# Antibody edits against primosomal replication protein N from Chitinilyticum

The target surface in question consisted of several strands, their adjoining loops and a short helix on primosomal replication protein N from Chitinilyticum. The binder was an antibody Fv. All structures and binding outcomes here were computational estimates, and none was measured.

Target: MRNRILLEGILDTVLTLRQTPAGIPIVEGELLHESEQHEAGLTRKVKCVVKIVVIGKPAEQFCRIPVHSTVRCKGFLAALNHRQPDRLVMHIDEYEFSESRKDHVPT

Starting Fv: VH: QVQLQQSGAELVKPGASVKLSCKASGYTGDFHVMQWVKQRPGQGLEWIGEIIPQFELANYNQKFKGKATLTVDTSSSTAYMQLSSLTSEDSAVYYCANYRRHFEYWGQGTTLTVSS VL: DVVMTQTPLSLPVSLGDQASISCRSSQSLDGYLLPNQVHWYLQKPGQSPKLLIYKVSNRASGVPDRFSGSGSGTDFTLKISRVEAEDLGVYFCSQGTHTPLTFGGGTKLEIK

In silico complex, binder last:
């Protein structure tokens, strides 16, 4: 069965980096998504937070993406762990990003 | 207390396959990894690979791709290593080791003897 | 693969002596994500290995303070300030900075 997800959102939280003893990086975080969707003939605003994980080679660069960057992600959905099969996480294997503007942040 | 209990010694013929087990107990929460290591008599240690039970993701030493297959049954907290197409060079003690943060526990080892 | 070269292969000592074991990597372990992932293990006869030192210099739980580790890059050292009988066995270093994880060949610490 196919399991392929496309999602665009903002990295609005600090990424958590972990590593295995053999050096496999694991990056965890959350993606803030906002969009307009058409459903049942109506336009509806969608806002959600999606838990994400990046494992292995892609994680090496992903962990450097600045906070507030917009990221376009491809990957698949899986359970958070076997005890919480209804808690989902997006495993990202492909992504592109663009930095948000930083010069308007008050000091 | 964390414990890793490995399956018993195996005596097998060349060309066969064997499945070794490693049952973990005494762990709570937190990220962990199960590693597998080979030690021939009087020799050093060779890393075979690791499995991350949370993601069921195995990472192999290239030398053991096609030889070893790592799996896990998270409901029983048991990791498995299948060794295929056995030869006398596969005769060794095989260890599992569980890493969680900065703690690392080793199983007692499983002796595999491949003999005609 | 990163080769971890341990010296000496055998280290005869008297109880109470200081012991020093060297581990040298074939590649620098000063990495971006996983710098200096060097660990030290002791394997006593008939037993599985046990972690002594992780990430160069951190003692594992229950390891006496007579054990210390140091180093960076390609050069790593385990020191035992006063050898006790319980310290005898084979010592291994390992590196996890580069895949695959690799071990040194071992150093046998034994009584003269």
């Amino acid at each position: 069965m196919r399991n392929r997800i496309l999602l665009e959102g903002i990295l609005d939280t600090v990424l958590t980096l972990r590593q295995t003893p053999a050096g496999i990086p694991i990056v965890e975080g959350e993606l803030l998504h906002e969009s307009e969707q058409h459903e049942a003939g109506l336009t509806r605003k969608v806002k959600c937070v999606v838990k994400i994980v990046v494992i292995g080679k892609p994680a090496e660069q992903f962990c450097r993406i600045p906070v507030h960057s917009t990221v376009r992600c491809k990957g698949f959905l899986a359970a958070l762990n076997h005890r919480q099969p209804d808690r989902l996480v997006m495993h990202i294997d492909e992504y592109e990003f663009s930095e948000s503007r930083k010069d308007h942040v008050p000091t | 207390q964390v414990q890793l209990q490995q399956s018993g010694a195996e005596l097998v013929k060349p060309g066969a396959s064997v499945k070794l087990s490693c049952k973990a107990s005494g762990y709570t929460g937190d990220f962990h990894v199960m590693q597998w290591v080979k030690q021939r008599p009087g020799q050093g240690l060779e890393w075979i690979g690791e499995i991350i039970p949370q993601f069921e993701l195995a990472n192999y030493n290239q030398k053991f791709k096609g030889k070893a297959t790592l799996t896990v049954d998270t409901s029983s907290s048991t990791a498995y290593m299948q060794l295929s197409s056995l030869t006398s060079e596969d005769s060794a003690v095989y260890y599992c080791a569980n890493y969680r943060r900065h703690f690392e526990y080793w199983g007692q080892g499983t002796t595999l003897t491949v003999s005609s | 693969d990163v080769v971890m070269t341990q010296t000496p292969l055998s280290l005869p000592v008297s109880l109470g002596d200081q012991a020093s074991i060297s581990c040298r990597s074939s590649q620098s372990l000063d990495g971006y994500l996983l710098p200096n992932q060097v660990h030290w293990y002791l394997q006593k006869p008939g037993q599985s290995p046990k972690l002594l030192i992780y990430k160069v210099s951190n003692r594992a739980s229950g390891v006496p303070d007579r054990f210390s580790g140091s180093g960076s890059g390609t050069d790593f050292t385990l020191k035992i300030s006063r050898v006790e009988a319980e310290d005898l066995g084979v010592y291994f270093c390992s590196q996890g900075t580069h895949t695959p994880l690799t071990f040194g060949g071992g150093t046998k610490l034994e009584i003269k």

H: and L: mark the antibody's heavy and light chains, each numbered sequentially, and residues without a prefix belong to the target. Each candidate was made from the best design so far, called the reference, and compared with it. The starting Fv could not be placed on the target with confidence.

## Candidate 1: L:L34Y

L:L34Y, in CDR-L1, was predicted to be deleterious. Tyrosine replaced a branched aliphatic side chain with a ring bearing a hydroxyl. Neither version docked convincingly, so no contact could explain the difference.

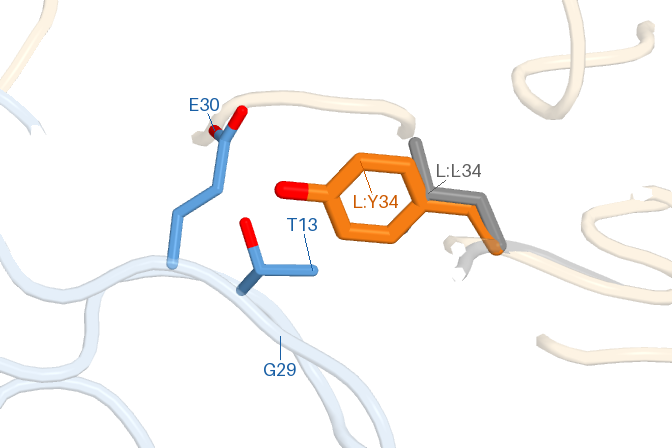
L:L34Y near target T13, G29 and E30, with the old binder overlaid on the new pose (old side chain gray, new orange, target blue). The close-ups each come from a single predicted structure, whose polar contacts are dashed; some don't hold up in repeat predictions, and the text doesn't count them.

## Candidate 2: H:F31W

H:F31W, which enlarged an aromatic side chain in CDR-H1, ranked lower. The binding mode was uncertain with either ring, leaving the cause unknown.

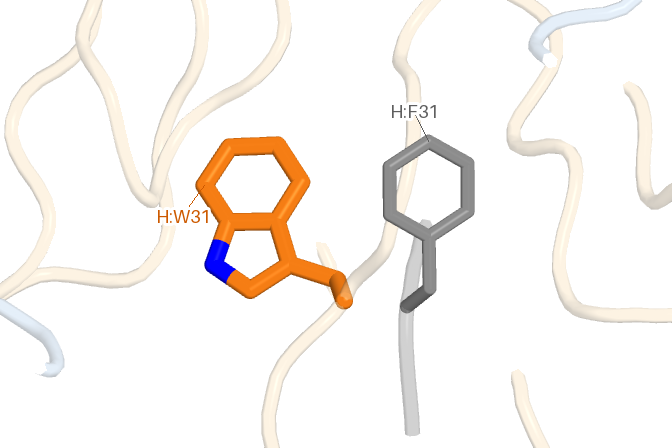
H:F31W, with the old binder overlaid on the new pose and no target residue near enough to draw.

## Candidate 3: L:G96M

L:G96M was computed to be unfavorable. Methionine added bulk to CDR-L3 and removed glycine's backbone freedom, but without a dependable complex neither effect could be blamed.

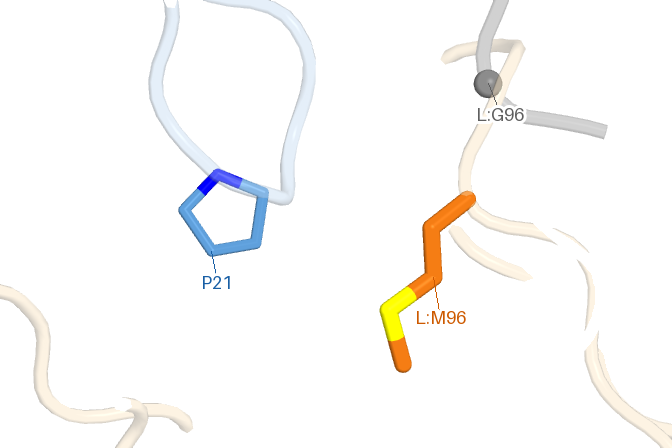
L:G96M beside target P21.

## Candidate 4: H:Q54A

With H:Q54A, the Fv was predicted to bind worse. This CDR-H2 edit removed an amide capable of hydrogen bonding, although docking was too uncertain to identify a lost partner. The starting Fv remained the reference.

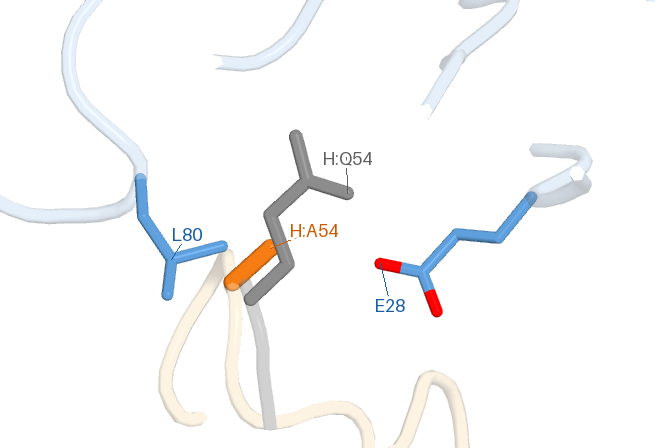
H:Q54A near target E28 and L80, with the old binder overlaid on the new pose.

## Candidate 5: H:T28I and H:R101E

H:T28I in CDR-H1 and H:R101E in CDR-H3 were together predicted to be beneficial. The Fv now adopted a credible pose, yet neither new residue touched the target consistently.

Replacing a positive charge with a negative one may have suited a site containing R18, R64 and R83, or either edit may have altered a loop's shape. Their contributions could not be separated, and both were carried into the new reference.

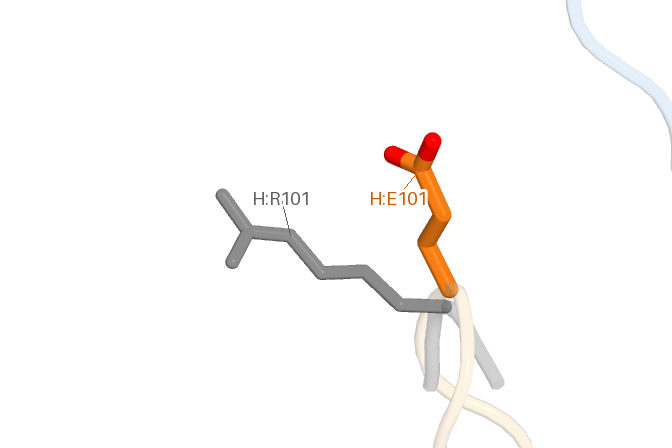
H:R101E, with no target residue near enough to draw.

## Candidate 6: H:F31L

H:F31L ranked far lower. In the reference, this CDR-H1 phenylalanine rested against R18 and I26, whereas the leucine variant had no reliable placement. A flat ring can cover both an arginine side chain and a neighboring hydrophobic residue, which leucine probably did less well. Tryptophan had also lost ground in the starting Fv, suggesting that size and shape mattered as well as hydrophobicity.

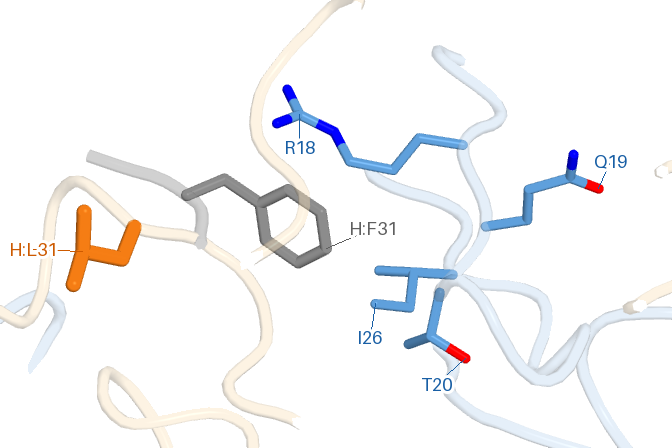
H:F31L near target R18, Q19, T20 and I26, with the variant overlaid on the earlier pose.

## Candidate 7: L:K55E

L:K55E, in CDR-L2, was predicted to destabilize the complex severely. The lysine had no persistent target partner, yet the glutamate variant no longer docked convincingly. Direct contacts did not explain this, but it showed that adding negative charge was no general recipe.

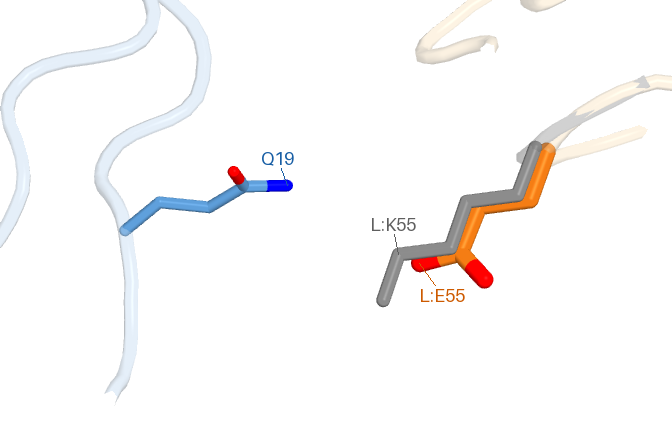
L:K55E near target Q19, with the variant overlaid on the earlier pose.

## Candidate 8: L:T99A

L:T99A was computed to be favorable. The CDR-L3 threonine had hydrogen-bonded to the backbone of A22, while alanine only grazed that residue.

A hydrogen bond must repay the cost of stripping water from its partners, and this one may have contributed little. A smaller, nonpolar side chain perhaps accommodated the target loop more easily. The edit joined the reference.

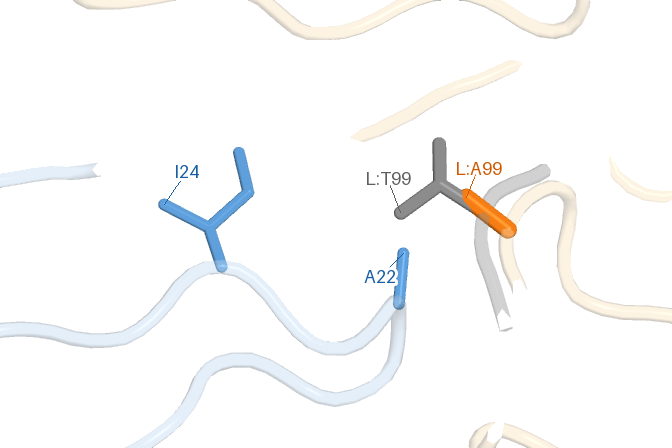
L:T99A beside target A22 and I24.

## Candidate 9: H:E50A

H:E50A was predicted to be strongly deleterious. The CDR-H2 glutamate had lain against T20 and A22, hydrogen-bonding to T20 and to the A22 backbone. Alanine had neither the reach nor the acceptor atoms to do this, and the pose became unreliable. Unlike the bond removed in candidate 8, these interactions appeared to anchor the target loop.

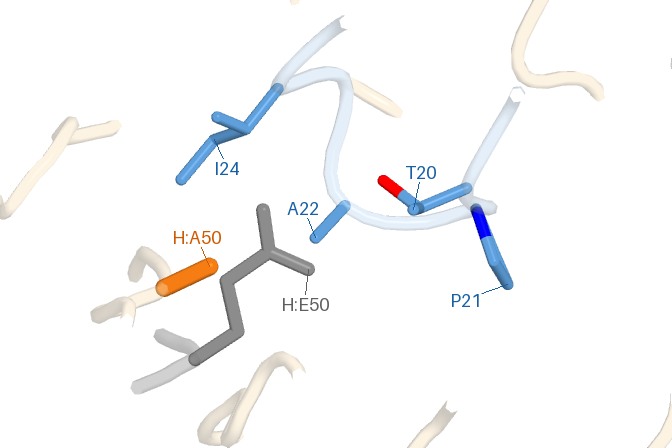
H:E50A beside target T20, P21, A22 and I24.

## Candidate 10: L:L34F

L:L34F was predicted to stabilize the complex. Leucine had contacted Q19 and G23, and phenylalanine kept both while extending to L17 and P25. Elsewhere, H:L57 came into contact with I55. The broader ring plausibly covered more of this largely nonpolar patch, and the candidate became the reference.

Tyrosine had ranked lower here in candidate 1. Its hydroxyl may have been unwelcome, but it was tested in an Fv that lacked a settled pose, so the comparison was imperfect.

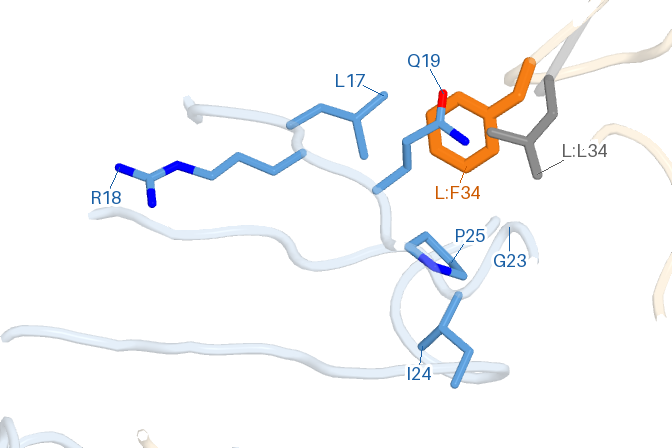
L:L34F beside target L17, R18, Q19, G23, I24 and P25.

## Candidate 11: L:Y32L and L:G96R

Combining L:Y32L in CDR-L1 with L:G96R in CDR-L3 gave a candidate predicted to bind much worse. Tyrosine had lain along R64 and hydrogen-bonded to both R64 and the E60 backbone, while leucine merely brushed R64. Glycine had lightly touched P21, A22 and G23, while arginine pressed against P21 and made a backbone hydrogen bond with Q19.

The Fv moved, gaining contacts such as H:W47 with P21 but separating L:L33 from P25, L:F34 from G23 and H:L57 from I55. Lost bonds to the helix, crowding at the loop, or both could have been responsible.

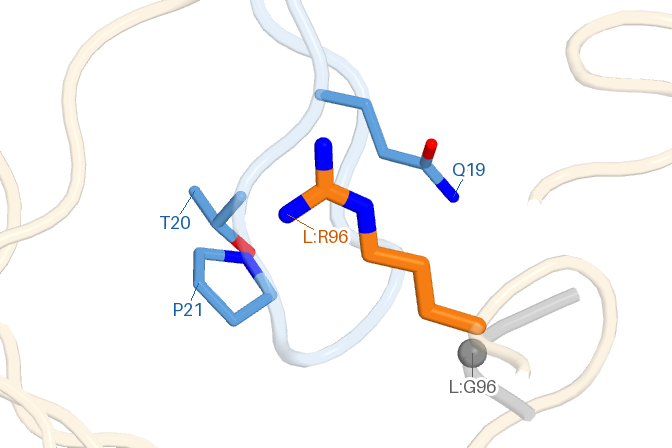
L:G96R beside target Q19, T20 and P21.

## Candidate 12: H:F55M

H:F55M, in CDR-H2, was computed to be unfavorable. Phenylalanine had sat against I55 and H91, but methionine held no lasting contact. The Fv repositioned, bringing H:Y99 to T20 while H:F31 left R18, H:V33 left P21 and H:I52 left T20. A flexible side chain apparently could not replace the rigid ring on these strands.

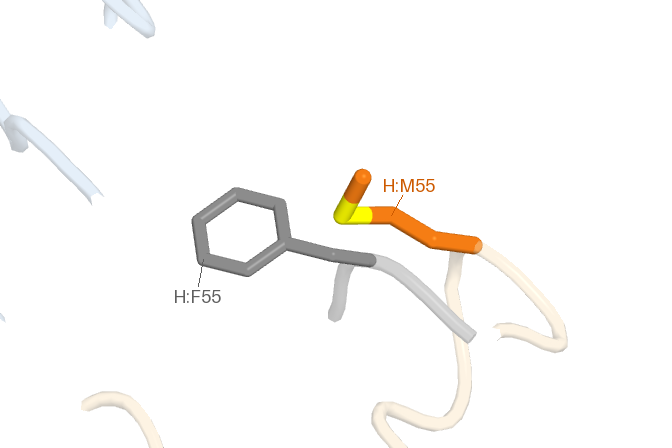
H:F55M, with the old binder overlaid on the new pose and no target residue near enough to draw.

## Candidate 13: H:Q35Y

H:Q35Y, in CDR-H1, was predicted to be neutral. Both side chains contacted P21. New interactions appeared between H:Y27 and R83, H:D30 and N81, and L:Q37 and Q19, while L:L101 lost touch with P21. The gains and the loss may have offset each other, and the reference kept its glutamine.

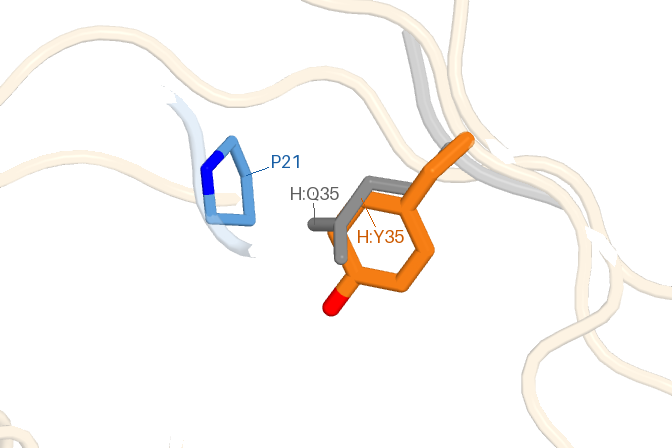
H:Q35Y beside target P21.

## Candidate 14: H:F55I and L:Y32E

The pair H:F55I and L:Y32E ranked lower. Isoleucine did not maintain the ring's contacts with I55 and H91. Glutamate formed a salt bridge with R64 but gave up tyrosine's packing and its bond to the E60 backbone.

In the altered pose, H:D30 paired with K51 but also approached the like-charged E28, while H:F31 left R18 and I26. The new salt bridges evidently did not make up for the losses, though neither edit could be blamed alone.

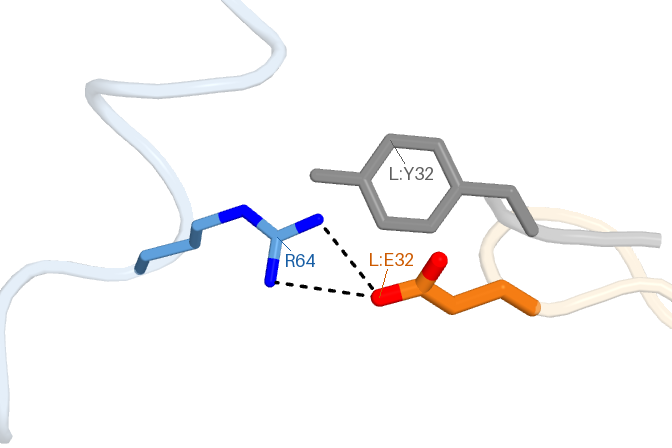
L:Y32E beside target R64, with the old binder overlaid on the new pose.

## Candidate 15: L:F34E

L:F34E was computed to be highly unfavorable. Phenylalanine had covered L17, Q19, G23 and P25, and with glutamate no trustworthy pose remained. That patch offered a carboxylate no positive partner, so burying one there was probably costly. This fitted the preference for a nonpolar side chain suggested by leucine, tyrosine and phenylalanine.

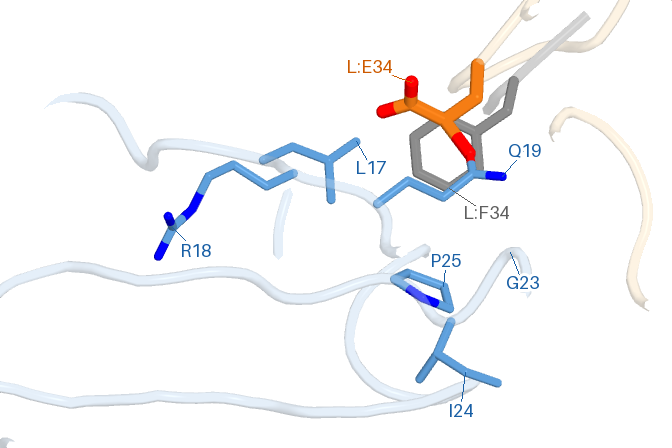
L:F34E beside target L17, R18, Q19, G23, I24 and P25.

## Candidate 16: H:F55I and L:A99S

H:F55I together with L:A99S ranked far lower. Isoleucine only skimmed I55 and H91, and serine, like alanine, made slight contact with A22. H:L57 lost I55, while H:F31 reached I55 and E28 and H:Y27 reached R83.

Weaker packing at heavy position 55 was consistent with candidates 12 and 14. However, serine also restored a hydroxyl without recovering threonine's hydrogen bond, so it may have shared the responsibility.

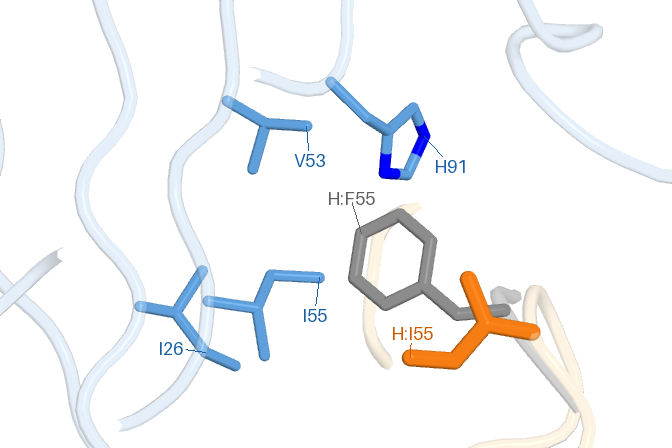
H:F55I beside target I26, V53, I55 and H91.

## The resulting design

Candidate 10 was the best overall, carrying H:T28I, H:R101E, L:L34F and L:T99A. It ranked far higher than the starting Fv, and its predicted interface was moderately confident.

Final Fv: VH: QVQLQQSGAELVKPGASVKLSCKASGYIGDFHVMQWVKQRPGQGLEWIGEIIPQFELANYNQKFKGKATLTVDTSSSTAYMQLSSLTSEDSAVYYCANYREHFEYWGQGTTLTVSS VL: DVVMTQTPLSLPVSLGDQASISCRSSQSLDGYLFPNQVHWYLQKPGQSPKLLIYKVSNRASGVPDRFSGSGSGTDFTLKISRVEAEDLGVYFCSQGTHAPLTFGGGTKLEIK

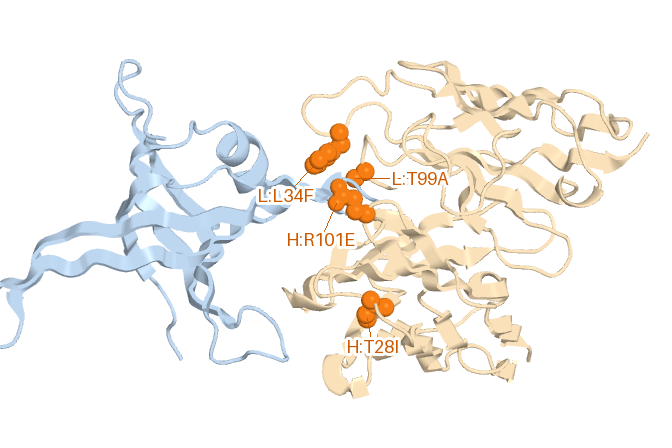
The final complex, with the target pale blue, the binder pale orange and side chains differing from the start as orange spheres.

## What the predictions favored for this target

At the center, the predictions favored a close fit around T20, P21 and A22. H:E50 supplied hydrogen bonds, while H:V33, H:Q35, H:W47, H:I52, H:Y99 and L:L101 lined the pocket. Small residues were preferred nearby, with alanine at L:99 and, less certainly, glycine at L:96.

Around that loop, they favored phenylalanines: H:F31 on R18 and I26, H:F55 on I55 and H91, and L:F34 on the patch spanning L17 to P25. L:Y32 combined packing with hydrogen bonds at the helix, although it was never edited alone. At the rim, the model showed an untested salt bridge from H:D30 to R83 and a bond from H:Q54 to the L80 backbone.

The predictions also favored keeping H:I28 and H:E101 as a pair, despite their lack of steady contacts. They argued against replacing the interface rings with aliphatic side chains, truncating H:E50, or placing glutamate at L:34 or L:55.